Researcher: The target is a WD40/YVTN/BNR-like repeat-containing protein from Actinomycetes, possibly a single domain of it: MSDPVDGKFRILSTSNGGRSWSVLPSVGMPDTTGEGAFAASGDCLVTAGRSAFIITGGAQSRVLRSDDRGRTWTTAASAIPAGDAAGGFALAFADPRHGIVVGGDFADPTDNTDAAAYTRDGGRTWTGGIDLTHVGEDVAFVGGGHRVAIATGTYRGSSGTSLTRDGGRTWQRLSDQGFHAVKCVPGGTCWGAGATGQVGVLRIR
The binder is a nanobody, numbered sequentially along its chain: EVQLVESGGGLVQAGGSLRLSCVASGIISLLFPVAWYRQPPGNERDWVATILPFSTKYADSVKGRFTVSRDNAKNTLYLQMNSLEPEDTATYYCWDEYYDIWGQGTLVTVSS

The predicted pose of the binder on its target:
């Protein structure tokens, strides 16, 4: 996926294992003028089952969903406040129905009100109004279920890592150490990658 | 490891144009926020423009004359400078605010 061209994100597709790529027709992509996707963690585009999801910020913060391998997309408000440097930065899905979005505002990174939202209907609606205590740059589910996840971020005086055990409804701050990206493996071990090459390891029981 | 390298500086007449480049290496793609700063001779570093995650902002002194653009395929940011004035003489730096990494700078001299 690339930044919008003529008001639409461009989706590249391969059917031969990456040996060649083509740009999908844009007719199935909604207008995304003034919107962008944050690429730092790589989790602005994710998949769950046959569904693909994109989180945006800027003029609006929305979650785009495709059930046809990127040919057509539907939209839903992410419940994350939007702005020039604000919106959803990353999302994760534990399964095709349960997901979490995190975000923030790089113009006011110490204000993390409404920085998280969750879905239980596969991204068709999002429940927001959920605060973090740091920017939400990345989020990852832990283990095999949909209740436990880690959110992390670090930017200009706003840094931390937080845990949810209720699918994104409430968050507990675990550490003042934040990372730009997090990945978790089955069994509860999570890896964070931070500024200047820092790497963190966290085991969730 | 991220490294930023500016290029395209040089001597130009007042009223002229110049395009600077900032090429990132050691990463797969440029990350935002990224900024251009300049340091006039004998002065402190001044902000010029910032590419934020979802927008671009300019200092008032350069609005309408300078434009930032990017080429993601080349992992490169550009600063197009038009209608240059002697007061634009400076060493120009790009700064990846996300990683807190500066380039070494490229000198622009605008002659009257």
């Amino acid at each position: 996926m690339s930044d919008p061209v003529d008001g639409k994100f461009r989706i590249l597709s391969t059917s031969n294992g990456g040996r060649s790529w083509s740009v999908l027709p844009s007719v199935g992509m909604p207008d995304t003028t003034g919107e962008g996707a944050f690429a730092a963690s790589g989790d602005c585009l994710v998949t769950a089952g046959r569904s693909a999801f994109i989180i945006t910020g800027g003029a609006q913060s929305r979650v785009l969903r495709s059930d046809d391998r990127g040919r057509t997309w539907t939209t839903a408000a992410s419940a994350i406040p939007a702005g020039d440097a604000a919106g959803g930065f990353a999302l994760a899905f534990a399964d095709p129905r349960h997901g979490i979005v995190v975000g923030g505002d790089f113009a006011d990174p110490t204000d993390n009100t409404d920085a998280a939202a969750y879905t239980r209907d596969g991204g068709r609606t999002w429940t927001g109004g959920i605060d973090l205590t740091h920017v939400g740059e990345d989020v990852a589910f832990v283990g095999g279920g949909h209740r436990v996840a880690i959110a992390t971020g670090t930017y200009r005086g706003s840094s931390g890592t937080s845990l949810t055990r209720d699918g994104g409804r409430t968050w507990q701050r675990l550490s003042d150490q934040g990372f730009h990206a997090v990945k978790c493996v089955p069994g509860g071990t999570c890896w964070g990658a931070g500024a200047t090459g820092q790497v963190g390891v966290l085991r969730i029981r | 490891e991220v490294q930023l390298v500016e290029s395209g500086g040089g001597l130009v007449q007042a009223g002229g144009s110049l395009r600077l480049s900032c090429v990132a290496s050691g990463i797969i793609s440029l990350l935002f926020p990224v900024a251009w700063y300049r340091q006039p001779p004998g002065n402190e570093r001044d902000w010029v423009a910032t590419i934020l995650p979802f927008s671009t902002k300019y200092a008032d002194s350069v609005k309408g004359r300078f434009t930032v653009s990017r080429d993601n395929a080349k992992n490169t940011l550009y600063l197009q400078m038009n209608s240059l004035e002697p007061e634009d003489t400076a060493t120009y730096y790009c700064w990846d605010e996300y990683y807190d990494i500066w380039g070494q700078g490229t000198l622009v001299t605008v002659s009257s």
How does this starting design sit?

Modeller: Every structure and outcome here is computed, not measured. In CDR2, Phe54 nestles among the target's Gly36, Ala37, Phe38, Gly57, Gly58, Ala85 and Phe89, with a backbone hydrogen bond to its Asp84. Binder Pro53 rests alongside, while Ser55 and Lys57 also engage Asp84. In CDR1, Leu31 touches target Ala40, and Pro33 meets target Phe106 and Tyr155. In CDR3, Glu97 forms a salt bridge with target Arg156, and Tyr98 hydrogen-bonds to target Glu137 and His180.

Researcher: What does Phe54Ser do?

Modeller: Predicted binding is weaker, and the candidate has no reliable placement. Serine probably leaves the target's glycine-lined pocket largely empty where the phenyl ring filled it.

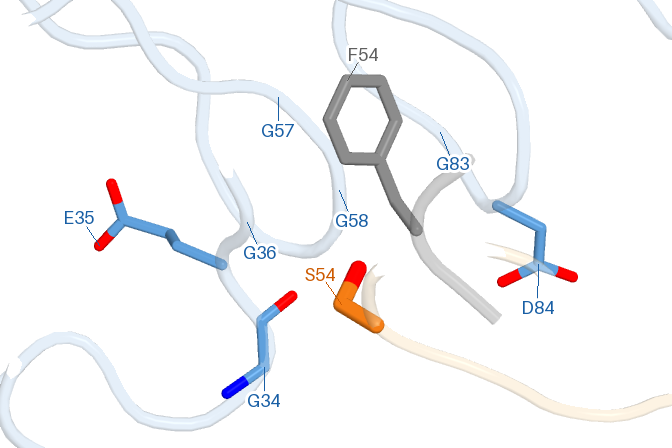
Phe54Ser overlaid on the earlier pose, with the old side chain gray, the new one orange and target residues, including Gly36, Gly57 and Asp84, blue. The close-ups each come from a single predicted structure, whose polar contacts are dashed; the discussion ignores those that don't recur across predictions.

Researcher: And Leu31Phe/Phe54Gly?

Modeller: The pair is predicted to diminish binding, leaving the pose uncertain. Glycine removes the ring altogether, a likely cost, though the bulkier residue beside target Ala40 could also contribute.

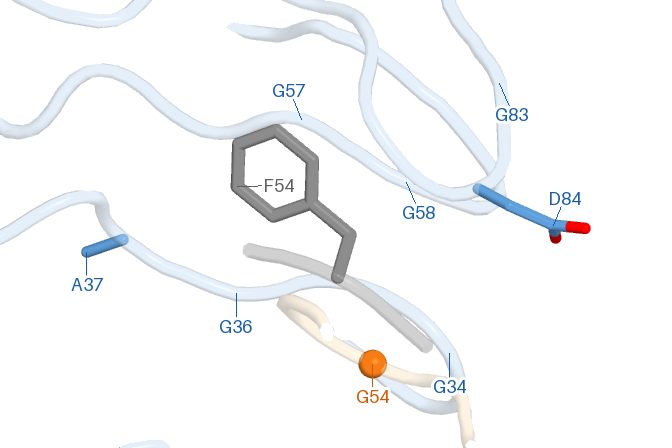
Phe54Gly overlaid on the earlier pose, near target Gly36, Gly57 and Asp84.

Researcher: How does Tyr98Leu fare?

Modeller: It is a predicted loss, with no dependable pose. Leucine's side chain cannot make tyrosine's hydrogen bonds to target Glu137 and His180, and presumably offers nothing in exchange.

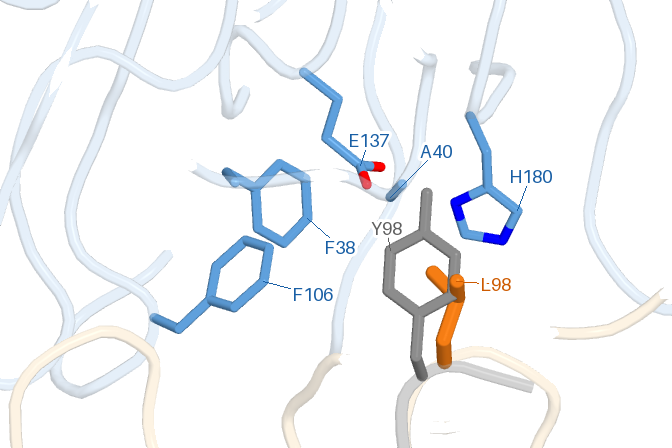
Tyr98Leu overlaid on the earlier pose, near target Glu137 and His180.

Researcher: What about Phe32Tyr/Tyr98Asn?

Modeller: This candidate is predicted to bind better and becomes the best design so far. Phe32 only grazed target Phe38 and Phe106, whereas Tyr32 packs against both. Asn98 gives up the bonds to target Glu137 and His180, instead lying against Tyr155 and hydrogen-bonding to the Arg156 backbone. Either substitution could account for the gain.

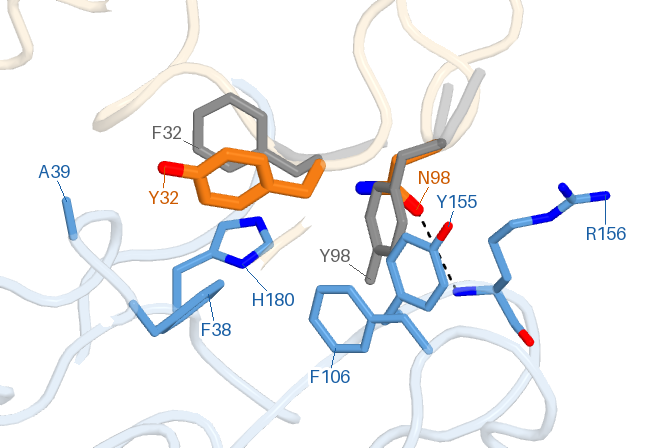
Phe32Tyr/Tyr98Asn, with the old binder overlaid on the new pose, near target Phe38, Phe106, Tyr155 and Arg156.

Researcher: On that design, what happens with Phe54Leu?

Modeller: Predicted binding is much weaker, with no trustworthy pose. Leucine is hydrophobic too, so the pocket seems to need the size and flatness of a ring, which can lie close against glycine backbones.

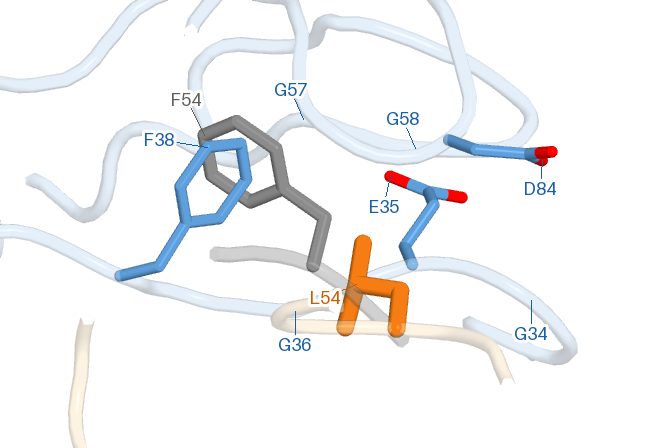
Phe54Leu near target Gly36, Phe38, Gly57 and Asp84.

Researcher: And Ser29Gly/Pro53Tyr?

Modeller: They bring a large predicted loss, and the placement becomes unclear. Ser29 had no consistent contact, but Pro53 fitted against target Phe38, Ala85, Phe89 and Phe106. Tyrosine may crowd that spot, and either substitution could loosen its loop.

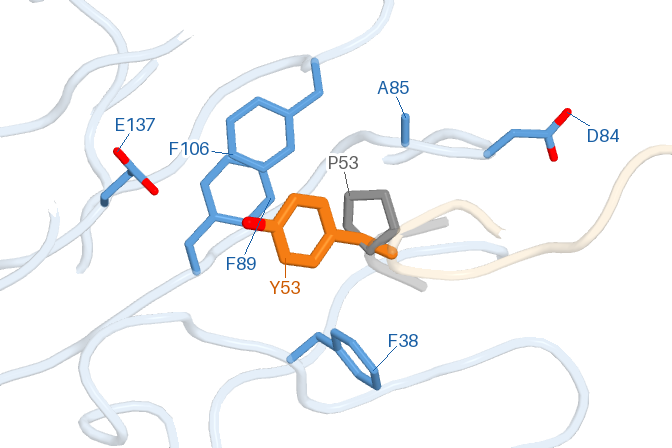
Pro53Tyr near target Phe38, Ala85, Phe89 and Phe106.

Researcher: What comes of Leu52Tyr?

Modeller: It is expected to enhance affinity greatly, and it is carried forward. Leucine hardly reached target Asp84, while tyrosine lies against both Asp84 and Ala85. Binder Phe54 and Ser55 regain contact with Asp84, although a few contacts elsewhere lapse. The broad ring probably helps seat CDR2 on this target loop.

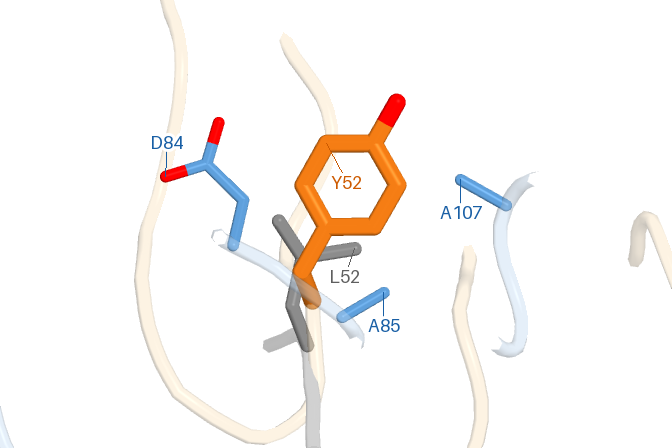
Leu52Tyr near target Asp84, Ala85 and Ala107.

Researcher: How about Tyr32Trp/Phe54Ser?

Modeller: The candidate is predicted to bind far worse and lacks a convincing pose. Tyr32 by now hydrogen-bonds to target Glu137 and His180, which tryptophan may be unable to match. But serine at 54 was already unfavorable alone, so tryptophan's share is unknown.

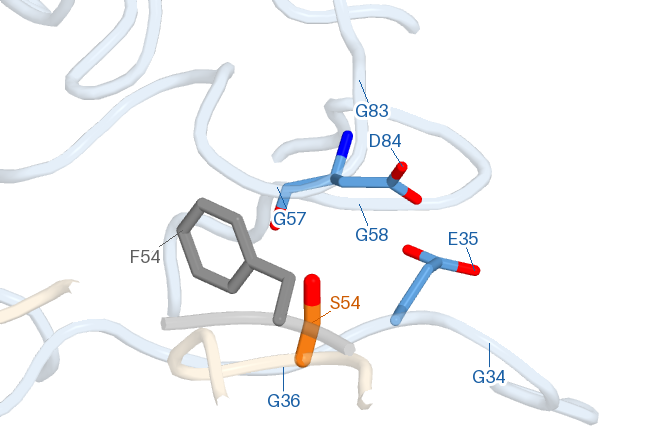
Phe54Ser overlaid on the earlier pose, near target Gly36, Gly58 and Asp84.

Researcher: What does the reversion Asn98Tyr do?

Modeller: Predicted binding is much weaker. Tyrosine touches target Thr154, Tyr155, His180 and Ala195 and hydrogen-bonds to His180, but asparagine's bond to the Arg156 backbone disappears. That bond may matter more than extra packing, or Tyr98 may compete with binder Tyr32 for His180.

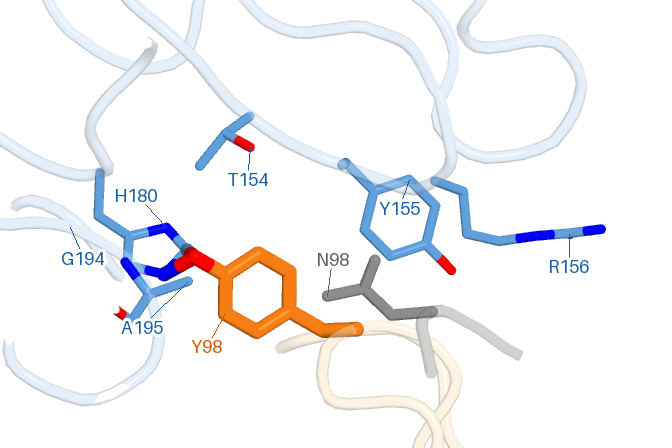
Asn98Tyr near target Tyr155, Arg156, His180 and Ala195.

Researcher: And Tyr32Leu/Ser55Asp?

Modeller: Together they are expected to reduce affinity sharply, and no clear pose emerges. Leucine lacks the hydroxyl that bonded to target Glu137 and His180. Aspartate puts a negative charge where serine bonded to target Asp84, which likely repels it. Both could contribute.

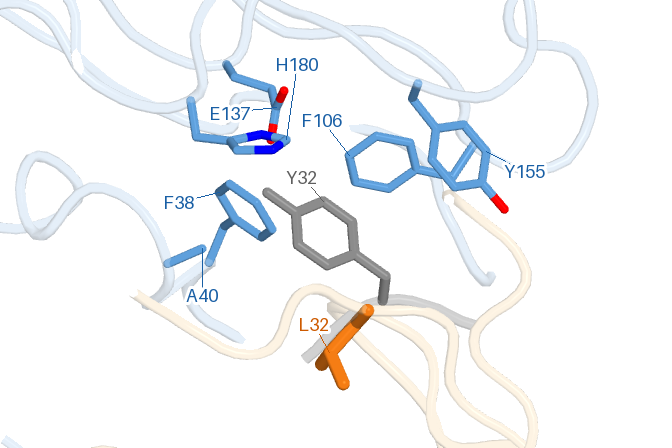
Tyr32Leu near target Phe38, Phe106, Glu137 and His180.

Researcher: What about Leu31Pro/Ser55Phe?

Modeller: The predicted loss is large, with the binder's position unresolved. Proline could distort CDR1 where leucine rested on target Ala40, and phenylalanine may be too bulky for serine's place beside target Asp84.

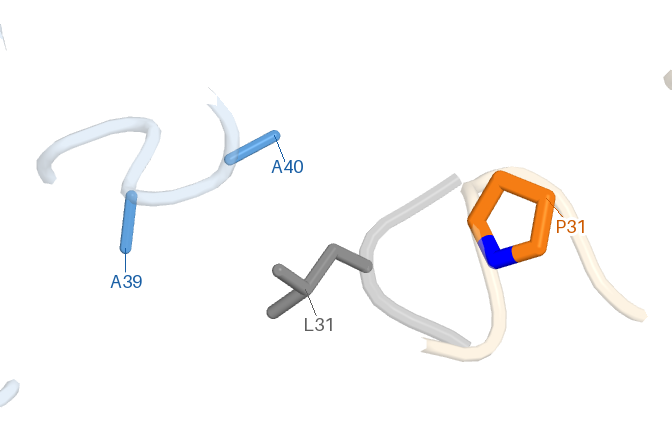
Leu31Pro overlaid on the earlier pose, near target Ala39 and Ala40.

Researcher: How does Pro33Ile/Ser55Ala turn out?

Modeller: It is predicted to boost binding, making it the best design so far. Ile33 keeps proline's contact with target Phe106 and trades Tyr155 for Ala85 and Ala107, a nonpolar patch suited to its branched chain. Ala55 still touches target Asp84 without serine's hydrogen bond, so that bond appears dispensable. Binder Glu97 gains a bond to target Tyr155, while Tyr52 loses Ala85. The credit cannot be divided between the substitutions.

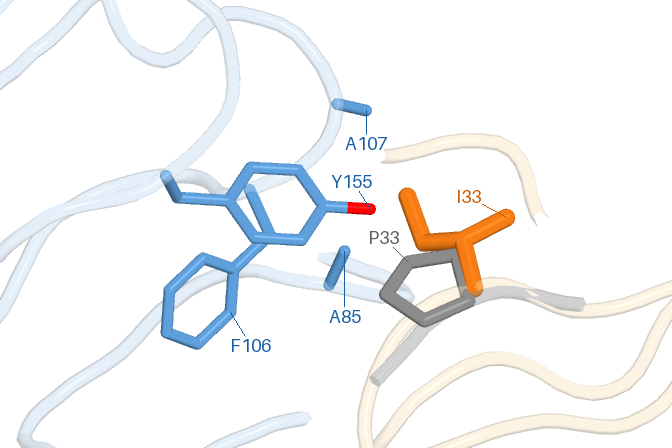
Pro33Ile near target Ala85, Phe106, Ala107 and Tyr155.

Researcher: From there, what does Tyr52Pro give?

Modeller: A predicted loss. Proline keeps tyrosine's contact with target Asp84 and adds Ala85, and binder Ala55 gains a backbone hydrogen bond to Asp84, so the contacts don't explain this result.

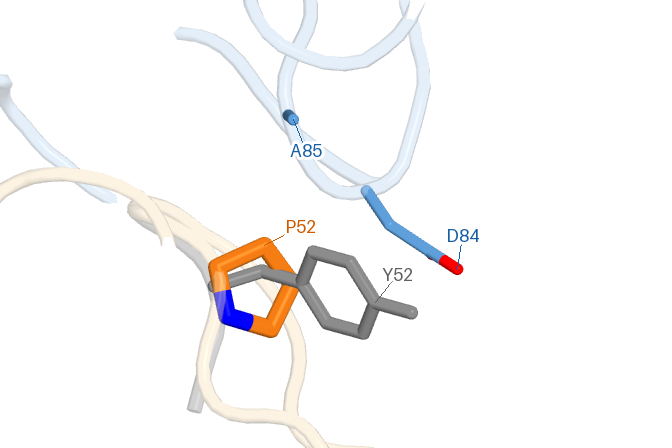
Tyr52Pro near target Asp84 and Ala85.

Researcher: And Ile27Val/Tyr32Leu?

Modeller: This candidate is predicted to bind worse. Valine keeps isoleucine's contact with target Ala195 but misses Thr196. Leu32 still packs against target Phe38, Phe106 and Tyr155, but loses the hydrogen bonds to Glu137 and His180. That suggests the hydroxyl matters, though the shorter residue at 27 may share the cost.

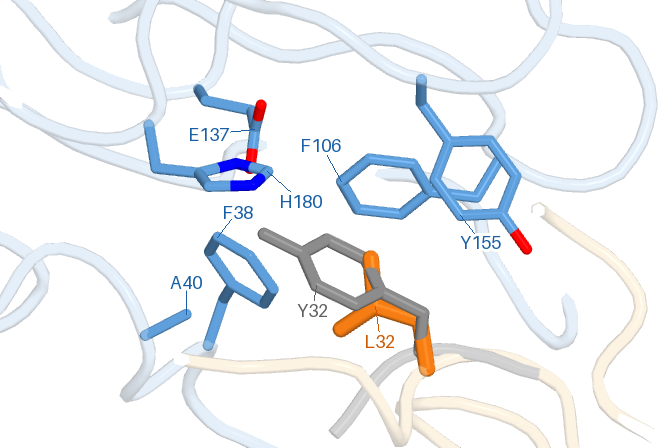
Tyr32Leu near target Phe38, Glu137, Tyr155 and His180.

Researcher: What happens with Glu97His?

Modeller: Predicted binding is stronger, and the substitution is kept. The salt bridge to target Arg156 goes, but histidine retains the hydrogen bond to target Tyr155 and the packing on Arg156. It adds packing against Tyr155 and a bond from its own backbone to Arg156. A snug polar ring apparently outweighs the charge pairing.

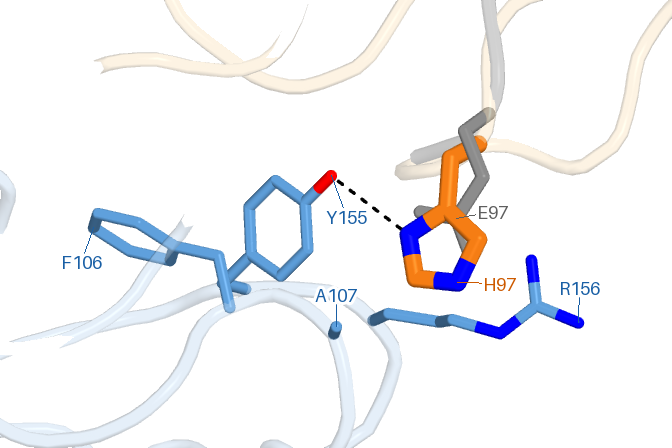
Glu97His near target Tyr155 and Arg156.

Researcher: How about Tyr52Ile/Ala55Val?

Modeller: They are predicted to diminish binding severely, leaving no credible pose. Tyr52 and Ala55 both lay against target Asp84. Their replacements branch close to the backbone and may crowd that residue or strain CDR2, but neither is assessed alone.

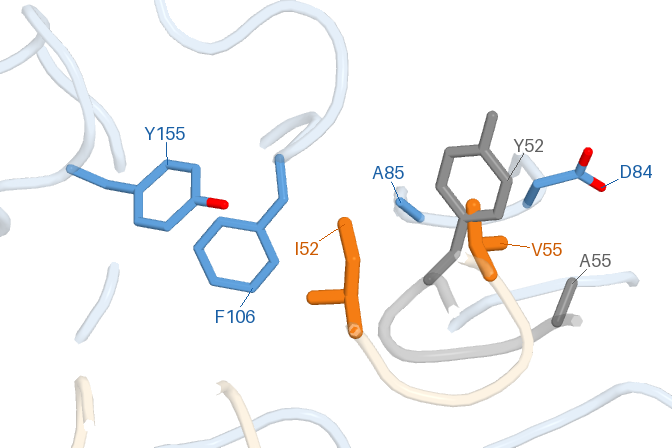
Tyr52Ile/Ala55Val near target Asp84 and Ala85.

Researcher: Which design is best overall?

Modeller: The one carrying Phe32Tyr/Pro33Ile/Leu52Tyr/Ser55Ala/Glu97His/Tyr98Asn. It is predicted to bind far better than the start, with a confidently modelled interface.
Its sequence is: EVQLVESGGGLVQAGGSLRLSCVASGIISLLYIVAWYRQPPGNERDWVATIYPFATKYADSVKGRFTVSRDNAKNTLYLQMNSLEPEDTATYYCWDHNYDIWGQGTLVTVSS

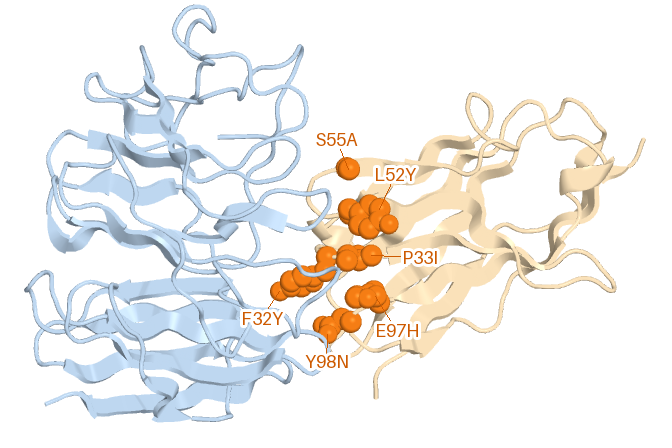
The whole final complex, with the target pale blue, the binder pale orange and side chains that differ from the start as orange spheres.

Researcher: So what does this target want from a binder?

Modeller: The predictions favor phenylalanine at binder position 54 to fill the glycine-lined pocket, tyrosine at 52 against target Asp84, and a small residue at 55. Pro53 stays beside them, and Lys57 keeps its salt bridge to Asp84.

In CDR1, they favor tyrosine at 32, with its ring against target Phe38 and Phe106 and its hydroxyl toward Glu137 and His180. Aliphatic side chains at 27, 31 and 33 cover small target residues nearby. In CDR3, they favor histidine at 97 and asparagine at 98, both engaging target Tyr155 and Arg156.

They disfavor smaller, nonaromatic residues at 54, proline at 52, and tyrosine at 98 alongside binder Tyr32. On the less certain evidence of paired substitutions, they also argue against replacing Tyr32, enlarging 53, or putting bulk or negative charge at 55 beside target Asp84.